The starting design is an 81-residue minibinder that lays its second and third helices against a largely helical surface of the target, peroxisomal-like enoyl-CoA delta isomerase 2 from Mesangiospermae (possibly a single domain of it).

Target sequence: MCTLEKCGNIFLLTLVGDDEHRLNPSLIGEIRSSLSQVRAQAKHGLVLVTTEQGKFFSNRFGLAWAESAGSSGFLHRLQHMGDGLKAIMVDLLSLPMPTMAAVSGHAAAAGFMLALTHDYVLMRKDRGSST

Starting binder sequence: MIVIDPDDDGEDDPEEAIRRLREALKYHPPEDLLRELVDQLIEIFYRYILGEISEERAAKKMGIVFALIHVVREEYRKELS

This is the structural model for those sequences.
Amino acid sequence: MCTLEKCGNIFLLTLVGDDEHRLNPSLIGEIRSSLSQVRAQAKHGLVLVTTEQGKFFSNRFGLAWAESAGSSGFLHRLQHMGDGLKAIMVDLLSLPMPTMAAVSGHAAAAGFMLALTHDYVLMRKDRGSST
Amino acid sequence: MIVIDPDDDGEDDPEEAIRRLREALKYHPPEDLLRELVDQLIEIFYRYILGEISEERAAKKMGIVFALIHVVREEYRKELS
Repeated sequence: MCTLEKCGNIFLLTLVGDDEHRLNPSLIGEIRSSLSQVRAQAKHGLVLVTTEQGKFFSNRFGLAWAESAGSSGFLHRLQHMGDGLKAIMVDLLSLPMPTMAAVSGHAAAAGFMLALTHDYVLMRKDRGSST
Repeated sequence: MIVIDPDDDGEDDPEEAIRRLREALKYHPPEDLLRELVDQLIEIFYRYILGEISEERAAKKMGIVFALIHVVREEYRKELS
């Protein structure tokens, strides 16, 4: 899950609730809702910072949900999560303010893509994954 | 427009890709280019997840597309401010 709070000139989006923050439909929806709120309140001088509490900033898609659809539904569910990630990326890239990912844990696959979509990425040394 | 082909095993030239993108920015809205580049990025990622291209090729191609995305984002942010 994620929380959004405004601290002075900073919108702070925090990934919480577990250690992995897998990009499943629930988390994708919460992130999109949070970005919608940031956009609605945007003014000059504001910035967005995305960070995490847990072992991972974000760890891939939630593939368990796609796998539970069986072989006939897997691709459809994967595409659903991919469409969600596209939407998050466009939302971030269209925000009228600087964005920063403050990554203290690991980021892998789709979670790494989420981090790299921000204007600035602050990472702990030797913690991130490529791809 | 610029296309980063995940099936092309030839050497990528990121500097040439950026140069062509900057030329495209003279004639196309940044928002349209961003949407196209994000689409390309996700298609490469799908190909990787489905096992159609290697991790090494996916990382290399996606790295170039991300570089292009950030070039366009920088221009788009100027328009939005």

Every statement about binding here comes from a prediction, and the structures too are computed rather than measured.

Along binder helix 2, nonpolar and aromatic side chains from L34 to L50 cover a patch that includes target F61, L78, M89, L93 and M113, while binder D39 pairs with target K86. Helix 3 adds M62, F66 and I69 to this packing, then presents H70, R73, Y76 and R77 to the region around target S94 and D119. This is the first working design, and a substitution is carried forward only if it improves predicted binding.

Step 1 is R73V, in helix 3. The arginine hydrogen-bonds to the backbone of target L93, L95 and M97, rests against L93 and forms a salt bridge with D119. Predicted binding deteriorates sharply versus the working design. The binder can no longer be placed with confidence, probably because a short, nonpolar valine can supply none of those polar links.

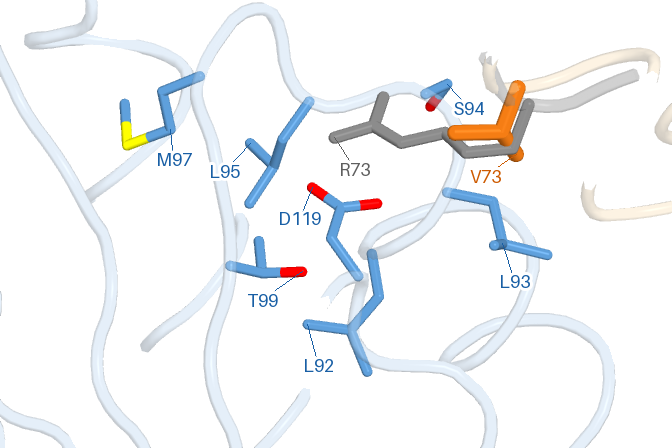
R73V near target L93, L95, M97 and D119, with the old side chain in gray, the new one in orange and target residues in blue. Each close-up shows one of several predicted models, with close polar atoms joined by dashes; the text counts only contacts that most of the models share.

Step 2 is V38W, in helix 2, where the valine sits against target K86 and M89. The direction of predicted binding is steeply downward. No reliable arrangement of the complex emerges. A plausible reading is that the indole is too large for a space that suits valine.

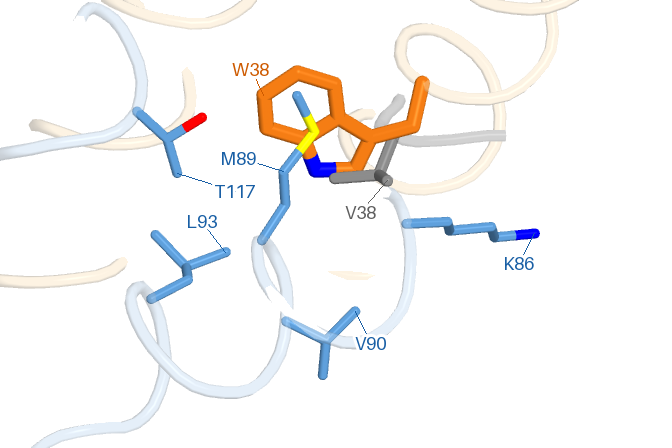
V38W with target K86, M89, V90 and L93.

Step 3, F66W, changes a helix 3 ring that contacts target M89, M113 and L116. The computed change in binding is a decrease. Tryptophan keeps target M89 and L116 but trades M113 for T117, and contacts shift along helix 2, where binder L41 loses target M89. The larger ring may disturb how both helices sit.

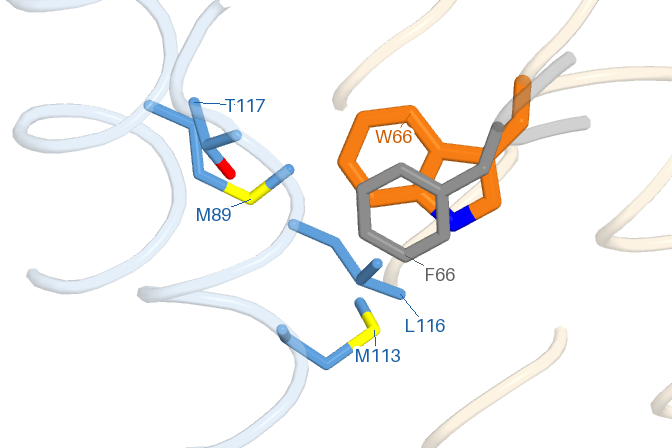
F66W among target M89, M113, L116 and T117.

Step 4 is Y76N, late in helix 3, where the tyrosine leans on target S94. Compared with the working design, it produces looser predicted binding. Asparagine only grazes target L93 and S94, and binder L80 also loses S94. The short amide seems a poor substitute for tyrosine at this edge.

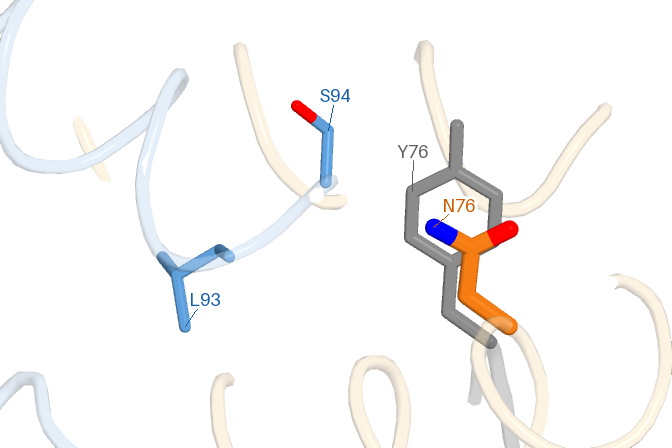
Y76N beside target L93 and S94.

Step 5, D13T, alters a binder loop residue that has no lasting contact with the target. With it in place, the binder is predicted to match the working design. Threonine finds no steady partner either, which likely explains the tie, and D13 stays.

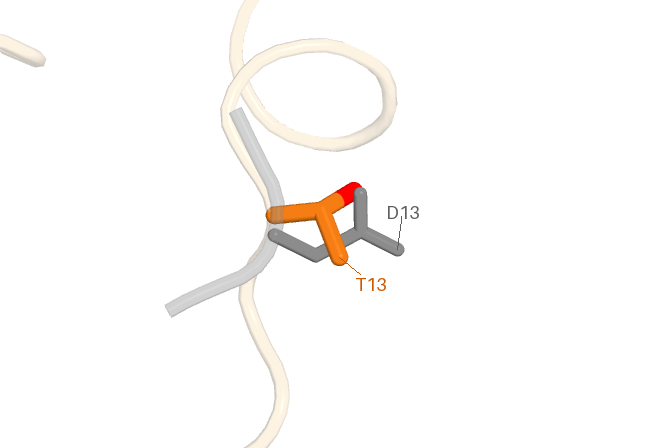
D13T, with no target residue near enough to be drawn.

Step 6 is R73H, at the arginine that links the target's L93 to M97 backbone with D119. Modelled binding deteriorates greatly. Histidine touches target L93 and hydrogen-bonds to D119, but the backbone bonds and the salt bridge are gone. Being shorter and mostly uncharged, it probably cannot serve both parts of the site.

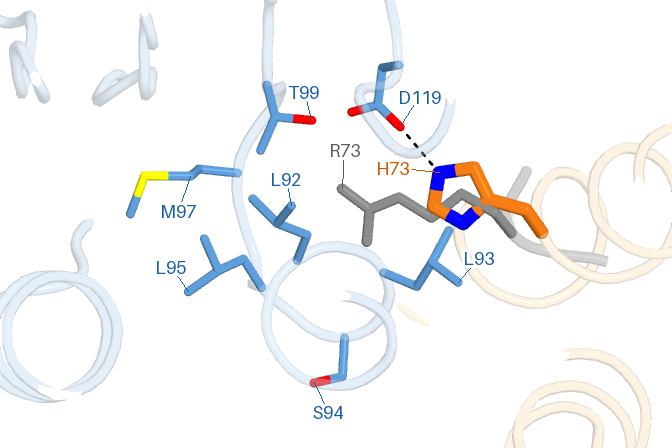
R73H with target L93, L95, M97 and D119.

Step 7, Y76F, removes the hydroxyl from the ring lying on target S94. Predicted binding moves strongly downward. Phenylalanine contacts target L93 and S94, while binder H70 and L80 lose target T117 and S94, respectively. Both replacements at position 76 lack the phenolic hydroxyl, so that group may matter, but the contacts do not explain why this loss is so large.

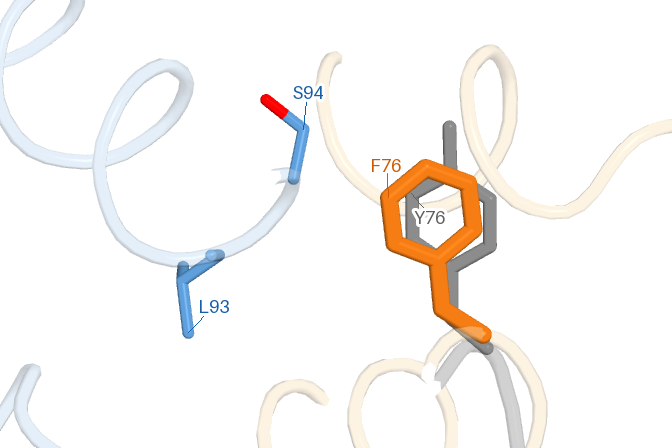
Y76F beside target L93 and S94.

Step 8 is R35L, in helix 2, where the arginine just brushes target V90. The predicted change in binding is essentially none. Leucine settles against V90, a reasonable nonpolar pairing that apparently adds little, and the working design keeps R35.

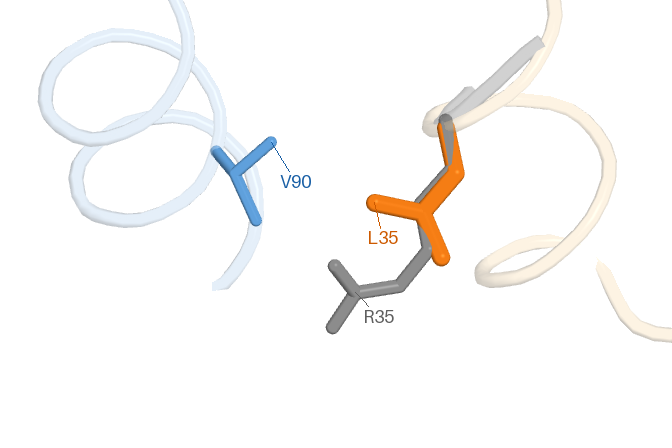
R35L next to target V90.

Step 9, I69L, moves the branch point of a helix 3 side chain that presses on target L93. It produces looser computed binding than the working design. Leucine only skims target M89 and L93, and binder H70 and L80 again lose target T117 and S94. Since the two side chains are isomers, shape is the likely cause.

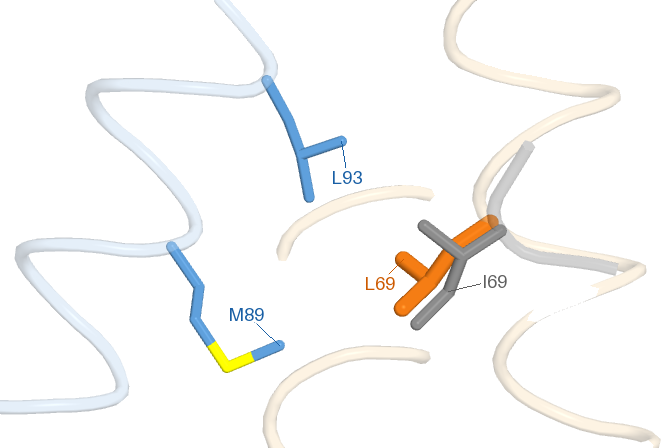
I69L with target M89 and L93.

Step 10 is R73K, replacing the arginine that bonds to the target backbone and pairs with target D119. With lysine in place, the binder is predicted to underperform the working design by a wide margin. The salt bridge and the contact with target L93 survive, but position 73 makes no backbone bonds. Binder R77 picks up those to target L95 and M97, while binder H70 loses target L116 and T117. Charge alone is apparently not enough: valine, histidine and lysine all lack arginine's guanidinium, which can donate several hydrogen bonds at the end of a long side chain.

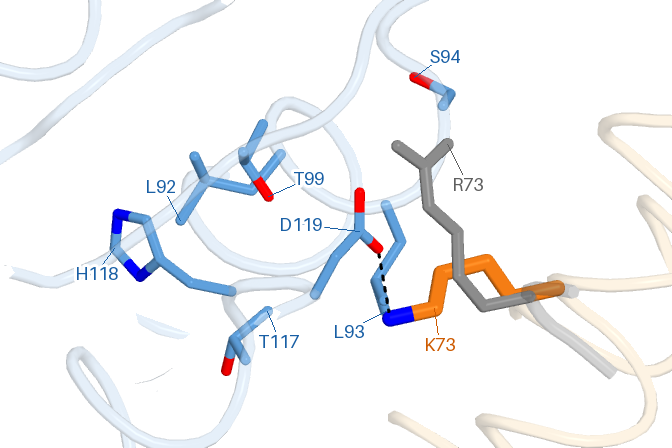
R73K with target L93, T117, H118 and D119.

Step 11 is H70F, in helix 3. The histidine hydrogen-bonds to the backbone of target L116 and touches T117. Computed binding shows a decrease. Phenylalanine lies against target L93, T117 and H118, but its ring has no donor for the backbone bond, and the new packing seems not to make up for that.

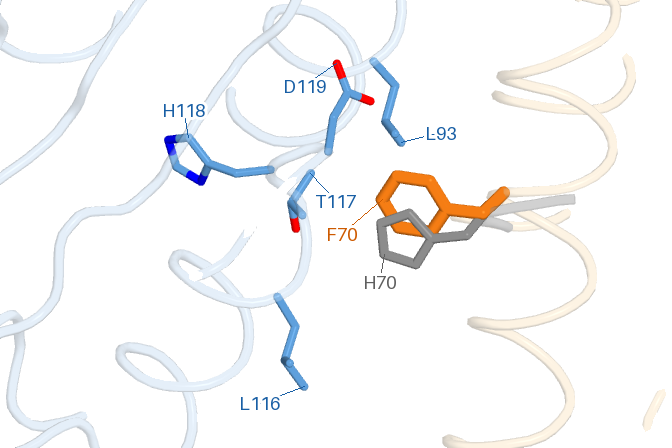
H70F among target L93, L116, T117 and H118.

Step 12, H70T, puts a small polar residue where histidine meets target L116 and T117. Against the working design, it produces far looser predicted binding. The modelled placement is too uncertain to read contacts from. Threonine may be too short either to reach the backbone or to fill the space, whereas phenylalanine at least keeps a ring there.

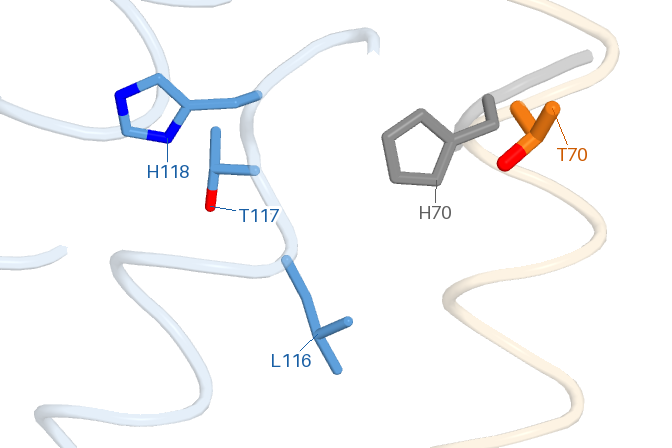
H70T near target L116, T117 and H118.

Step 13 is L50F, toward the end of helix 2, where the leucine covers target L75 and L78. With it in place, the binder is expected to bind about as well as the working design. Phenylalanine covers the same pair, and binder Y46 shifts its backbone bonding from target Q79 to L78 and G82. Either nonpolar side chain seems to serve, and L50 stays.

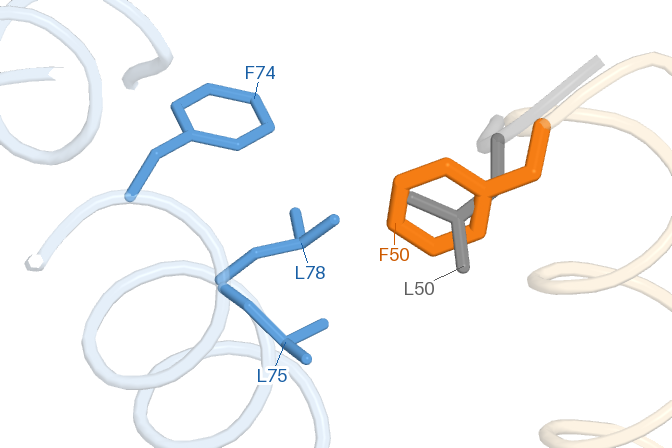
L50F with target F74, L75 and L78.

Step 14, E55W, changes a helix 3 glutamate that only just reaches target T131. Predicted binding holds steady. Tryptophan makes no consistent target contact, so its large surface presumably goes unused. The working design is still the starting sequence.

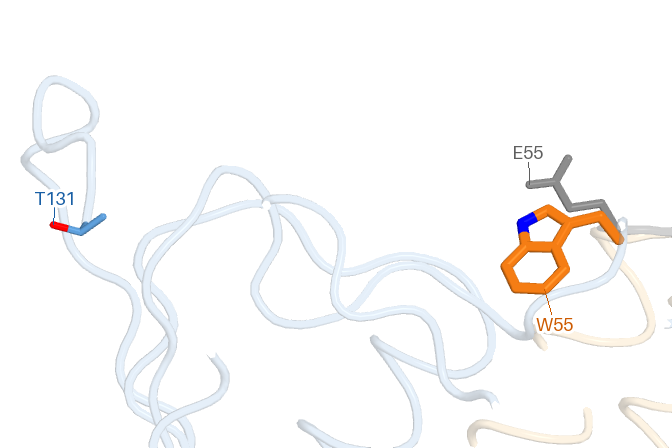
E55W near target T131.

Step 15 is Y46I, in helix 2. The tyrosine lies along target L78, Q79 and G82 and hydrogen-bonds to the Q79 backbone. The direction of predicted binding is upward, and Y46I enters the working design. Isoleucine touches only target L78, but binder I42 now meets target G82 and binder R35 meets V90, while binder H70 and L80 lose target T117 and S94. A compact nonpolar side chain may let helix 2 sit more comfortably against the target helix. Those same neighboring changes also accompany H70F, however, so they cannot alone explain the gain.

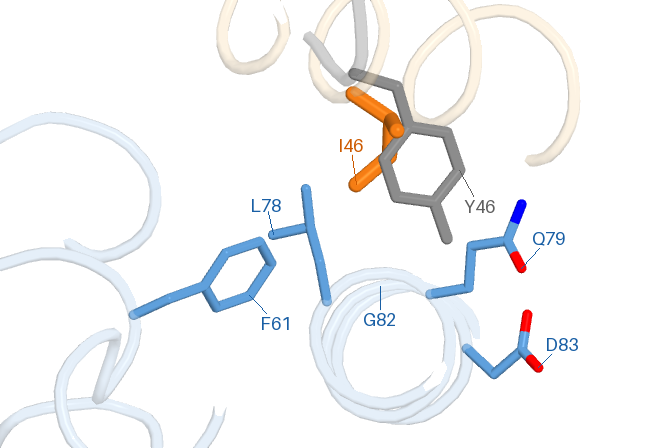
Y46I with target F61, L78, Q79 and G82.

Step 16, D8G, is made on the design carrying Y46I, at a binder loop position with no regular target partner. Computed binding shows no real change. Glycine likewise stays out of contact, suggesting that this position contributes little to the interface, and D8 is retained.

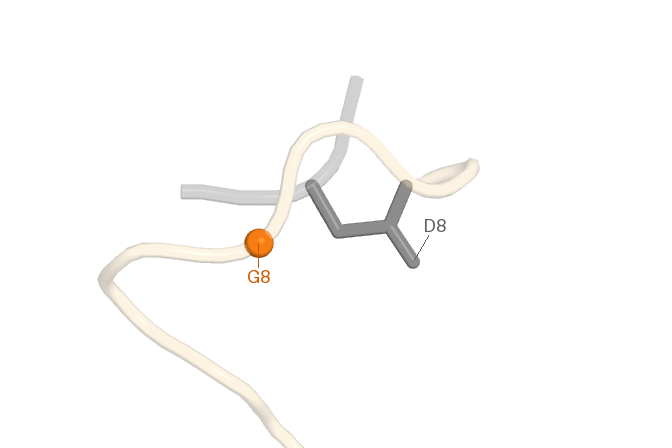
D8G, with no target residue close enough to appear.

Step 17 is L34I, in helix 2, where the leucine rests on target L93. Compared with the working design, it produces tighter predicted binding and is kept. Isoleucine rests on the same residue, and binder H70 regains target T117. Branching nearer the backbone may fit target L93 better and subtly adjust the helix pair, though the contacts only hint at this.

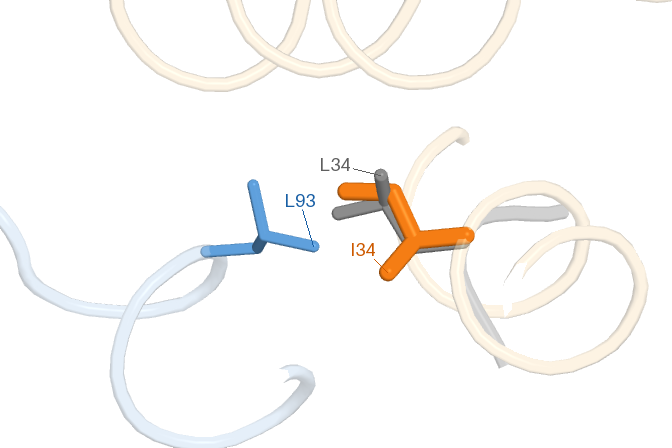
L34I beside target L93.

The best design overall carries Y46I and L34I. It is predicted to bind better than the starting design, and its interface is modelled with confidence.

Final binder sequence: MIVIDPDDDGEDDPEEAIRRLREALKYHPPEDLIRELVDQLIEIFIRYILGEISEERAAKKMGIVFALIHVVREEYRKELS

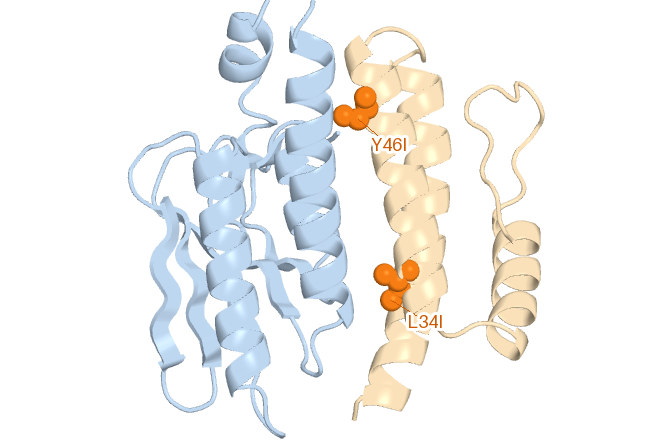
The whole final complex, with the target in pale blue, the binder in pale orange and the substituted side chains I34 and I46 as orange spheres.

The predictions favor a binder that covers this target's nonpolar patch with closely fitted side chains. On helix 2, that means isoleucine at 34 against target L93, a small residue such as valine at 38 against target K86 and M89, and isoleucine at 46 against target L78, even at the cost of tyrosine's hydrogen bond. On helix 3, it means phenylalanine at 66 over target M89, M113 and L116, and isoleucine at 69 against target L93. Position 50 accepts leucine or phenylalanine. Binder L41, I42, F45 and I49 extend the packing and D39 pairs with target K86, although no substitution tests them.

Beside that patch, the predictions favor side chains that hydrogen-bond to the target's backbone. Binder position 73 calls for arginine, which engages target L93, L95 and M97 while pairing with D119, and position 70 does best with histidine bonded to target L116. Tyrosine is preferred at 76 against target S94, for reasons that remain unclear.

They disfavor tryptophan at binder positions 38 and 66, shorter side chains at 70, 73 and 76, and even the seemingly conservative R73K, Y76F and I69L. The substitutions tried at 8, 13, 35 and 55, on the fringe of the interface or away from it, leave predicted binding about where it is.